Substitutions in a minibinder against HchA

The target is the protein/nucleic acid deglycase HchA: MSKKVLLVSTSSPEMNGHPTGLWLEELAEPFHIFKENELEVQIVSIQGGTVPIDKNSIPEGVPAQYQDVYELLQDTKALTDVNPADYDGIFFAGGHGPMIDFASNQLVADAILAVSDKNGAIGAVCHGVSAFVDVKDQNGKSFIEGKKITGFTNEEEEAVQLTSKVPFLLETKLREQGAAFEKGDAFAPFAVVDGQIITGQNPGSSAETARLFVKTIA

We start from this 65-residue minibinder: QRRRTREEEEELERSRRRMLRYGIAYLKQMLEDNEEDGDDGDEEEIIKKVLKALSIFAKILSRYR

The predicted pose of the binder on its target:
Amino acid sequence: MSKKVLLVSTSSPEMNGHPTGLWLEELAEPFHIFKENELEVQIVSIQGGTVPIDKNSIPEGVPAQYQDVYELLQDTKALTDVNPADYDGIFFAGGHGPMIDFASNQLVADAILAVSDKNGAIGAVCHGVSAFVDVKDQNGKSFIEGKKITGFTNEEEEAVQLTSKVPFLLETKLREQGAAFEKGDAFAPFAVVDGQIITGQNPGSSAETARLFVKTIA
Amino acid sequence: QRRRTREEEEELERSRRRMLRYGIAYLKQMLEDNEEDGDDGDEEEIIKKVLKALSIFAKILSRYR
Repeated sequence: MSKKVLLVSTSSPEMNGHPTGLWLEELAEPFHIFKENELEVQIVSIQGGTVPIDKNSIPEGVPAQYQDVYELLQDTKALTDVNPADYDGIFFAGGHGPMIDFASNQLVADAILAVSDKNGAIGAVCHGVSAFVDVKDQNGKSFIEGKKITGFTNEEEEAVQLTSKVPFLLETKLREQGAAFEKGDAFAPFAVVDGQIITGQNPGSSAETARLFVKTIA
Repeated sequence: QRRRTREEEEELERSRRRMLRYGIAYLKQMLEDNEEDGDDGDEEEIIKKVLKALSIFAKILSRYR
């Protein structure tokens, strides 16, 4: 039986008036790597339907190698249309949309805990790591307390000039909630594994994060 | 410093170029957003923001070349 992975996209086309959405590479690269490694992949978005793509992730239009994923993203199931407990792993793609609809979202938290409770793989890249914000276990303990994780850094947020636009600084919030946050150089590939949790720092980390996720779910 | 394989160097260069294209896209959006605001008094602030972003990206990208 093939392992099953839930690959999650934002449904938010904006963040406090700033146009954004999914960072396409951060879903498309994991999708291809998962499929190449014979994982069964189910794409969902928070609300279902058409996934908004951050135009900055496709500055010259949708790359040919991502066209297959782009077509799938035109009509997605909602997170509420699936049972996360049926999956052996869950992976959260980024973009700034997740800052709106992943962070502090009980549906997202329940999905993470359902997969975690069966020792499944929990992956995220870039602002997809916001899925971990305010996730608490049955004892009220932060899901990420003491865990080595990475995500889009404060330096990277400043480089894209969105420090004043984000509802919170992701790196800072994760540290406040108990993560042993780790980071590499800004915009260089960097990913980290801690048990069942696999995180990548930025868009350039997508492939490495996905490969480590495959290794962990196996 | 551990020496990278040829394949690792090629992946790094592709990632660096992709990040550069993303950075350029963000700068264009920043300029467009400021133009649409129609704010006459902040030309100097817009220029400062652009220069700051360019400096950050140039510094970061030069570390891989």

Nothing here is measured in a lab: every structure and every effect on binding is a computed prediction.

1. Our template, meaning the best design so far, is at first the starting sequence, and we try Q29E+K49E. The binder's Q29, on helix 1, lies against target K55 and hydrogen-bonds to N56, while K49, on helix 2, grazes target Q161. With Q29E+K49E on the binder, predicted binding is down against the template. No reliable pose emerges, so we can only suspect that the added negative charge is unwelcome.

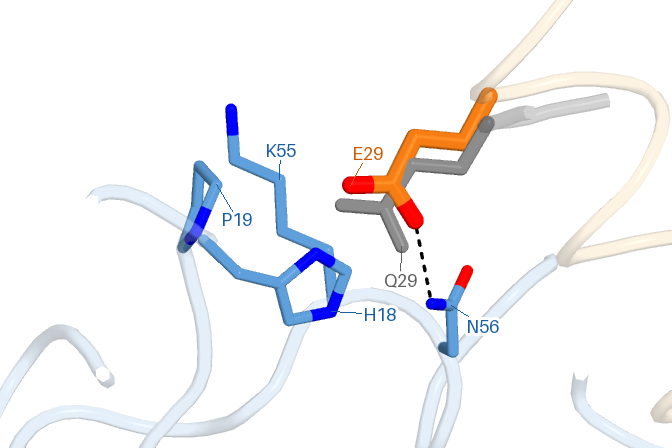
Q29E beside target H18, P19, K55 and N56, with the old side chain gray, the new one orange and target residues blue. Throughout, dashed lines are the polar contacts of just the one model drawn; the text follows the consensus of the predictions, so the two can differ.

2. Now consider A25T+K49Y. The binder's small A25 rests on target N56, and K49 only brushes target Q161. If we apply this pair, binding is expected to fall steeply. The mutant cannot be placed with confidence. Branched threonine may crowd N56, though the tyrosine could also be responsible.

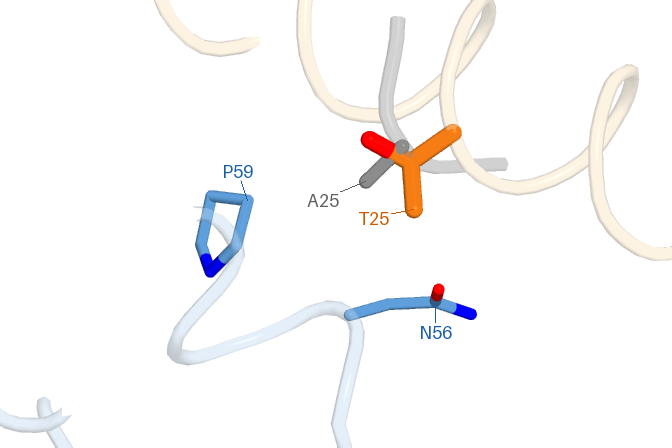
A25T with target N56 and P59.

3. A25G+L51E removes the methyl group that meets target N56 and puts a charge at binder position 51, which has no stable target contact. The predicted consequence is weakened binding. There is no dependable structure to inspect, but glycine may loosen helix 1, and losing leucine may disturb the binder's own packing.

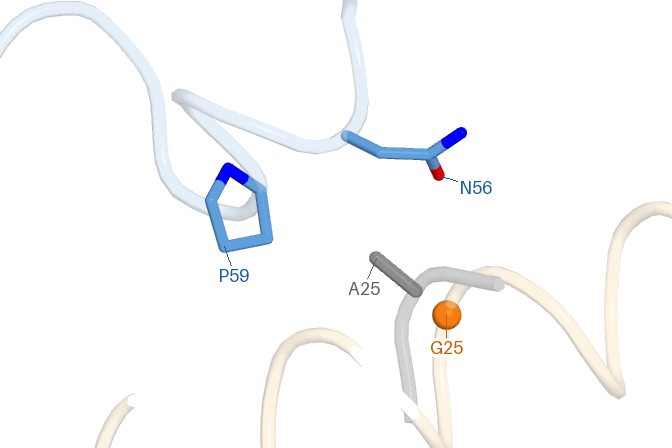
A25G with target N56 and P59.

4. In Q29R+K52L, we replace the glutamine that hydrogen-bonds to target N56 and the lysine that forms a salt bridge with target E158. This mutant is predicted to lose affinity. Its pose is uncertain, but giving up two polar partners at once is a plausible cost.

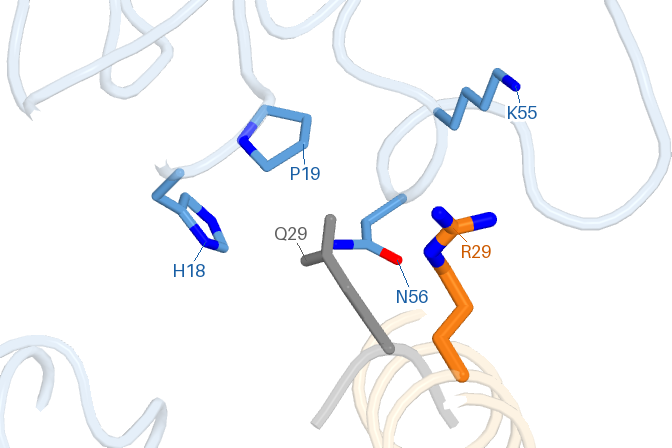
Q29R near target H18, P19, K55 and N56.

5. I56L+F57V reshapes helix 2, where I56 leans on target E158 and A159, and F57 on target F187. With these on the binder, computed binding is down. No trustworthy pose results. Both positions stay hydrophobic, so shape probably matters, and valine may be too short to reach F187.

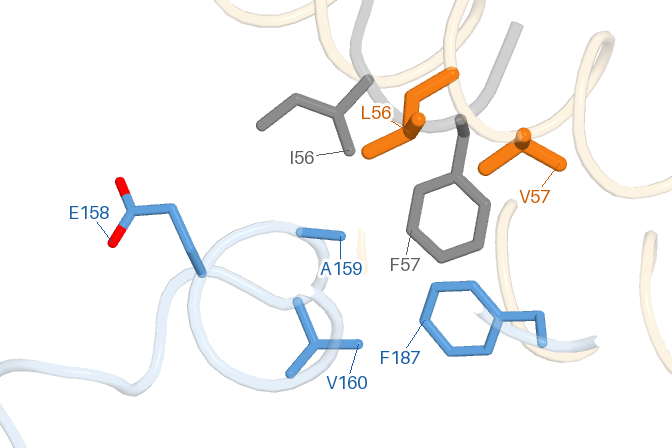
I56L+F57V with target E158, A159, V160 and F187.

6. M30A+A53M moves a methionine from one helix to the other, between two positions that both touch target Q161. If we make this swap, predicted binding stays about flat. A30 loses steady contact, M53 lies against Q161, and binder R21 gains a salt bridge to target E60. Gains may offset the loss, and we keep the starting template.

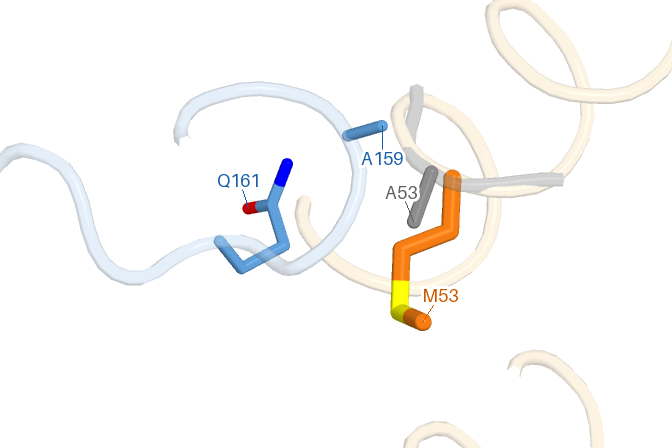
A53M beside target A159 and Q161.

7. S15I+Y22I puts two isoleucines on helix 1. S15 hardly reaches target P189 and G204, whereas Y22 contacts target W23, S57, P59 and P203 and hydrogen-bonds to E25. The mutant is predicted to gain a great deal of affinity, and it becomes the template. I15 settles on target A188 and P189, and I22 on W23 and F187. Neighbors adjust too: binder R18 picks up target G204, and Q29 bonds to target H18. Better nonpolar coverage of the target's F187 to P189 loop is a likely reason, though we cannot divide the credit.

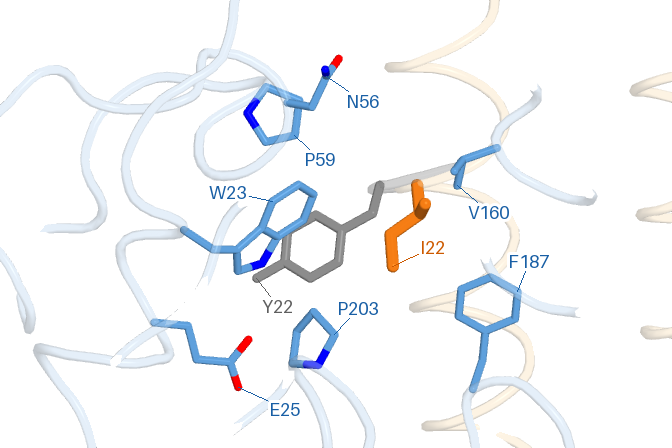
Y22I among target W23, E25, N56, P59, V160, F187 and P203.

8. Next is D33E+Y64F. The binder's D33 skims target H18 and P19, while Y64 rests on target A188 and hydrogen-bonds to the backbone of A186. The modelled consequence is weakened binding, so the template stands. E33 reaches target H18, P19 and K165, and F64 lies on D185 and A188 without that backbone bond. Meanwhile, binder Q29 loses its bond to target H18, and F57 leaves target F187. These mixed changes do not clearly explain the drop.

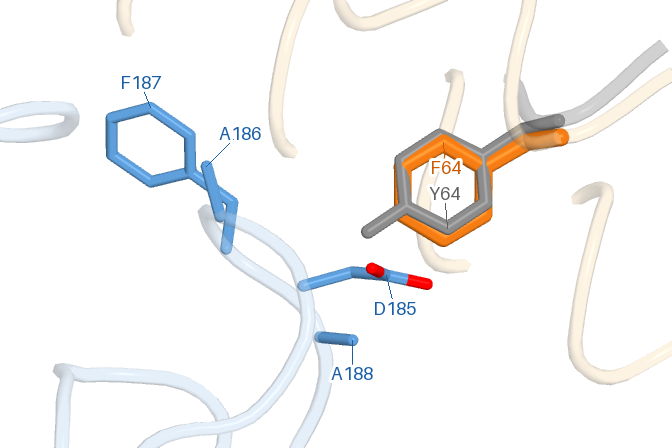
Y64F with target D185, A186, F187 and A188.

9. I15D+I56M replaces two binder isoleucines, the first against target A188 and P189, the second against E158 and A159. With this pair, predicted binding is far below the template's. No convincing complex forms. Aspartate would be costly to bury against alanine and proline, although the methionine may contribute.

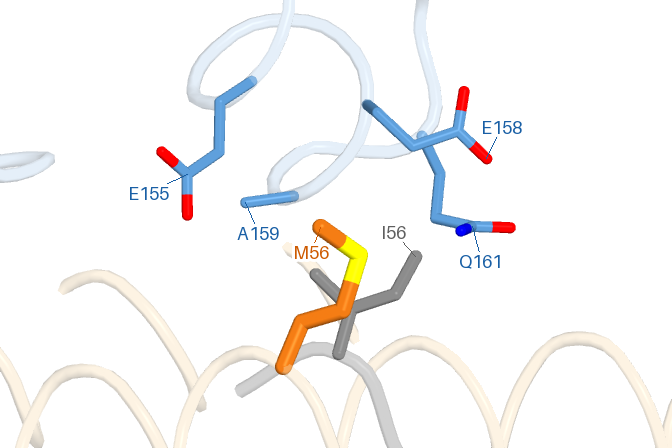
I56M near target E155, E158, A159 and Q161.

10. Take R18F+I22V+Y26Q+Y64F. The binder's R18 pairs with target E25, I22 touches target W23 and F187, Y26 spans target W23, N56, V160 and L162, and Y64 meets target A186 and A188. If all four are applied, binding is expected to drop sharply. The pose is unresolved, but removing a salt bridge while shrinking two central side chains probably strips helix 1 of much of its support.

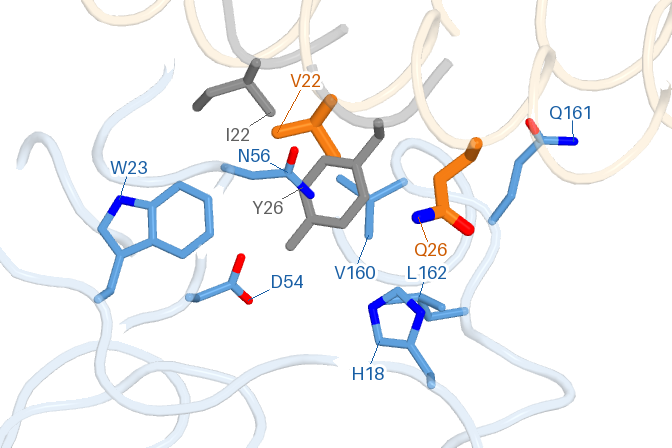
Y26Q+I22V with target H18, W23, D54, N56, V160, Q161 and L162.

11. M19V+Y64F shortens the methionine on target F187 and removes the hydroxyl from the tyrosine that bonds to target A186. The predicted consequence is strengthened binding, and we carry both forward. V19 still touches F187, and F64 lies on target D185 and A188. Compact valine may fit this loop better. Since Y64F also appears in two mutants that fare worse, its companions seem to matter.

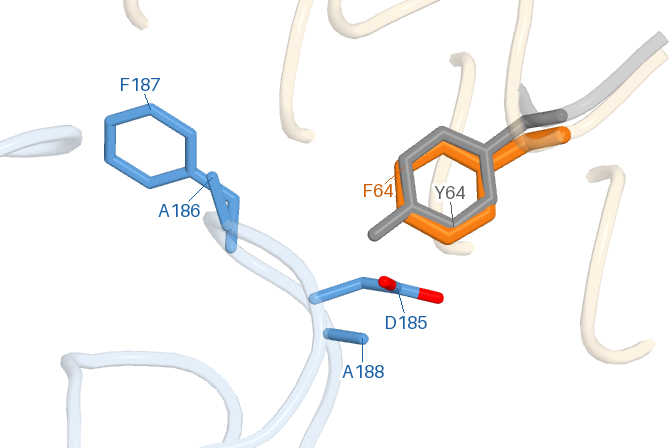
Y64F beside target D185, A186, F187 and A188.

12. In G23A+D33E+D37N+I56A, only I56 starts with steady contacts, on target E158 and A159. The mutant is expected to gain affinity, and all four substitutions enter the template. E33 hydrogen-bonds to target H18, A56 keeps target A159, and A23 and N37 make no lasting contact. Binder K49 now meets target Q161, while K52 loses its salt bridge. Alanine may steady the helix at 23 and allow a closer approach at 56, but neither effect is isolated.

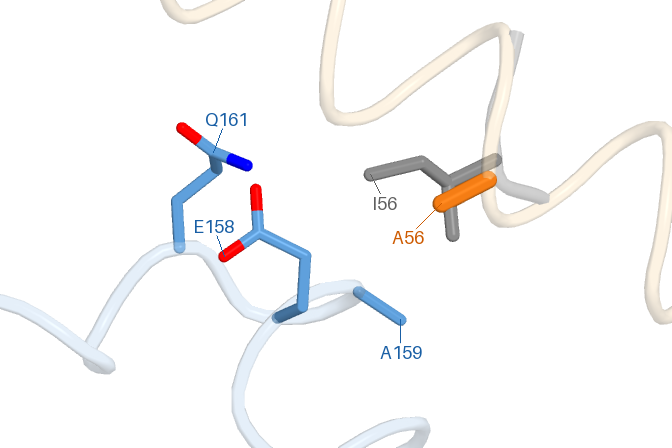
I56A with target E158, A159 and Q161.

13. I15S+R18Q+K49R+F64Y restores two starting residues and changes two basic ones. In the template, I15 and F64 share target A188, R18 pairs with target E25, and K49 touches target Q161. With these on the binder, computed binding is far down. S15, Q18 and R49 scarcely reach the target, though Y64 hydrogen-bonds to the backbone of target A186 and A188. Those bonds apparently cannot repay the lost packing and salt bridge.

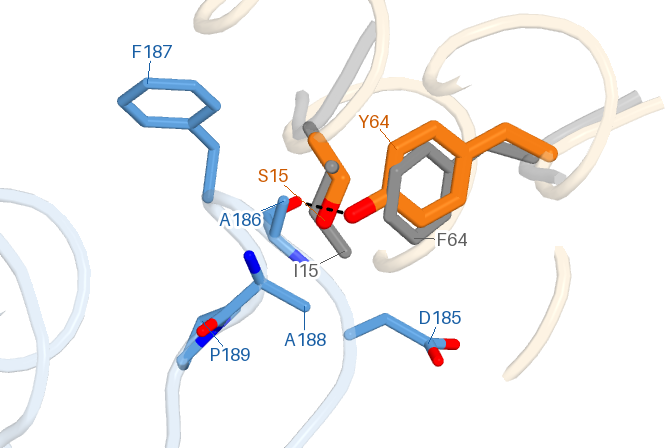
F64Y+I15S along target D185, A186, F187, A188 and P189.

14. Now we try M30H+E33Q+A53Y+I60R. The binder's M30 touches target Q161, E33 bonds to target H18, A53 grazes target A159 and Q161, and I60 sits among target E155, A186 and F187. If we apply this set, predicted binding falls a long way. We get no reliable placement. Arginine at a largely nonpolar site and bulky tyrosine in place of alanine are both suspects.

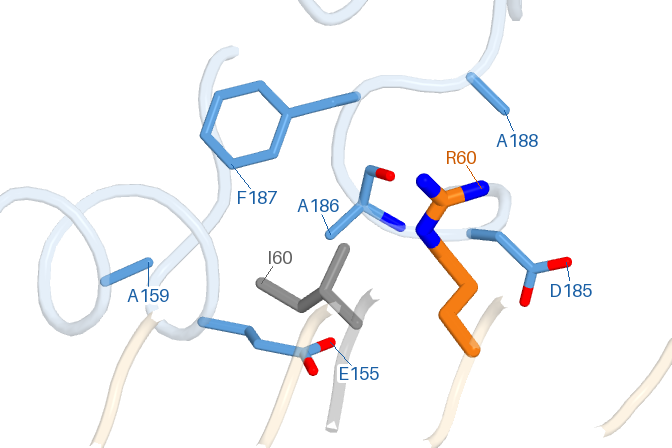
I60R, laid onto the earlier design's pose, with target E155, A159, D185, A186, F187 and A188.

15. R18K+Y26V+A56V+F64M involves both helices. R18 meets target E25 and G204, Y26 covers target W23, N56 and V160, A56 touches target A159, and F64 rests on target D185 and A188. The expected consequence is greatly weakened binding. K18 keeps the salt bridge and V56 keeps A159, but V26 reaches only target V160 and Q161, and M64 makes just glancing contact. Losing two broad aromatic surfaces is a likely cause.

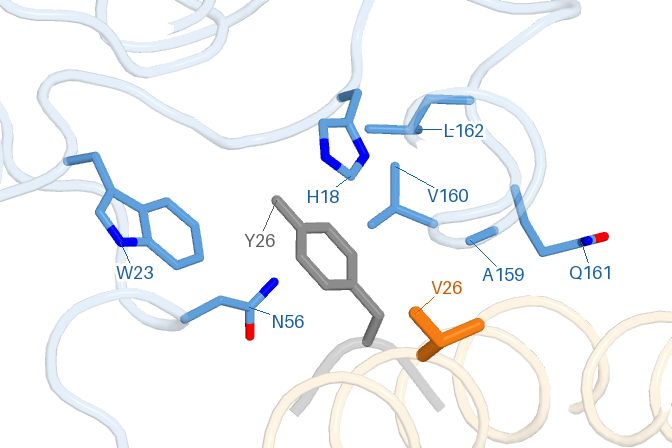
Y26V among target H18, W23, N56, A159, V160, Q161 and L162.

16. E33N+A56K+I60L+F64L alters the binder's partners for target H18, A159, F187 and A188, respectively. This mutant is predicted to lose affinity by a wide margin. K56 gains a salt bridge to target E158 and L60 stays well packed, yet N33 loses the hydrogen bond, L64 has no stable contact, and binder F57 comes off target F187. One new charge pair seems unable to cover these scattered losses.

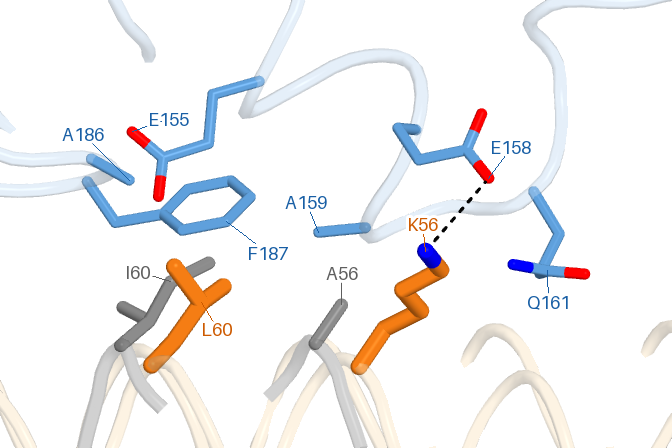
I60L+A56K with target E155, E158, A159, Q161, A186 and F187.

17. Q29M+F57M introduces two methionines. Q29 now hydrogen-bonds to target N56 and the backbone of P19, while F57 spans target A159 and F187. With this pair on the binder, modelled binding is down against the template. M29 touches target H18 and N56 without hydrogen bonds, and M57 retains only A159. Methionine probably replaces neither the amide's bonding nor the ring's breadth.

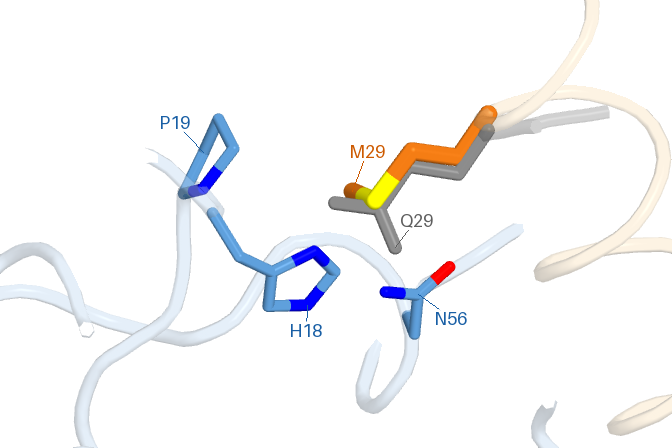
Q29M beside target H18, P19 and N56.

18. Consider E11I+Y26D+E33P+A56M. E11 brushes target P189, Y26 covers target W23, N56 and V160, E33 bonds to target H18, and A56 meets target A159. If these are applied, binding is expected to go down heavily. No credible pose remains. Aspartate in place of a packed ring, proline within a helix and extra bulk at 56 could each contribute.

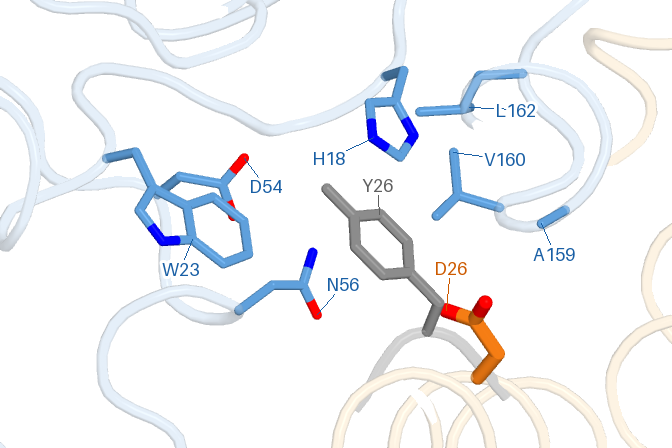
Y26D, laid onto the earlier design's pose, with target H18, W23, D54, N56, A159, V160 and L162.

The best design overall is mutant 12, carrying S15I+M19V+Y22I+G23A+D33E+D37N+I56A+Y64F. Its interface is modelled with confidence, and its predicted binding is far better than the starting design's.

Here is its sequence: QRRRTREEEEELERIRRRVLRIAIAYLKQMLEENEENGDDGDEEEIIKKVLKALSAFAKILSRFR

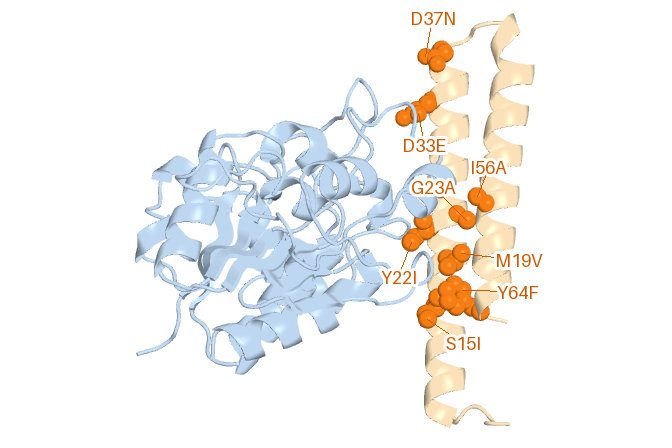
The whole final complex, with the target pale blue, the binder pale orange and side chains that differ from the start as orange spheres.

So what does HchA want from a binder? Every mutant combines substitutions, so the lessons for single positions are inferences. The predictions favor a hydrophobic surface around the target's D185 to P189 loop, especially F187. The binder supplies it with branched side chains at I15, V19, I22 and I60, and aromatic rings at F57 and F64. They also favor a ring at binder position 26, over target W23, N56 and V160, and small alanines at 25 and 56, facing target N56 and A159.

Around that core, the predictions favor matched polar partners: binder R18 with target E25, Q29 with target P19 and N56, and E33 with target H18. The final model also has salt bridges from binder E32 to target K55 and from R63 to target E155, though no mutant tests them. The predictions disfavor combinations that put charge at binder positions 15, 26 or 60, remove the rings at 26, 57 or 64, replace the glutamine at 29, or introduce glycine or proline into helix 1.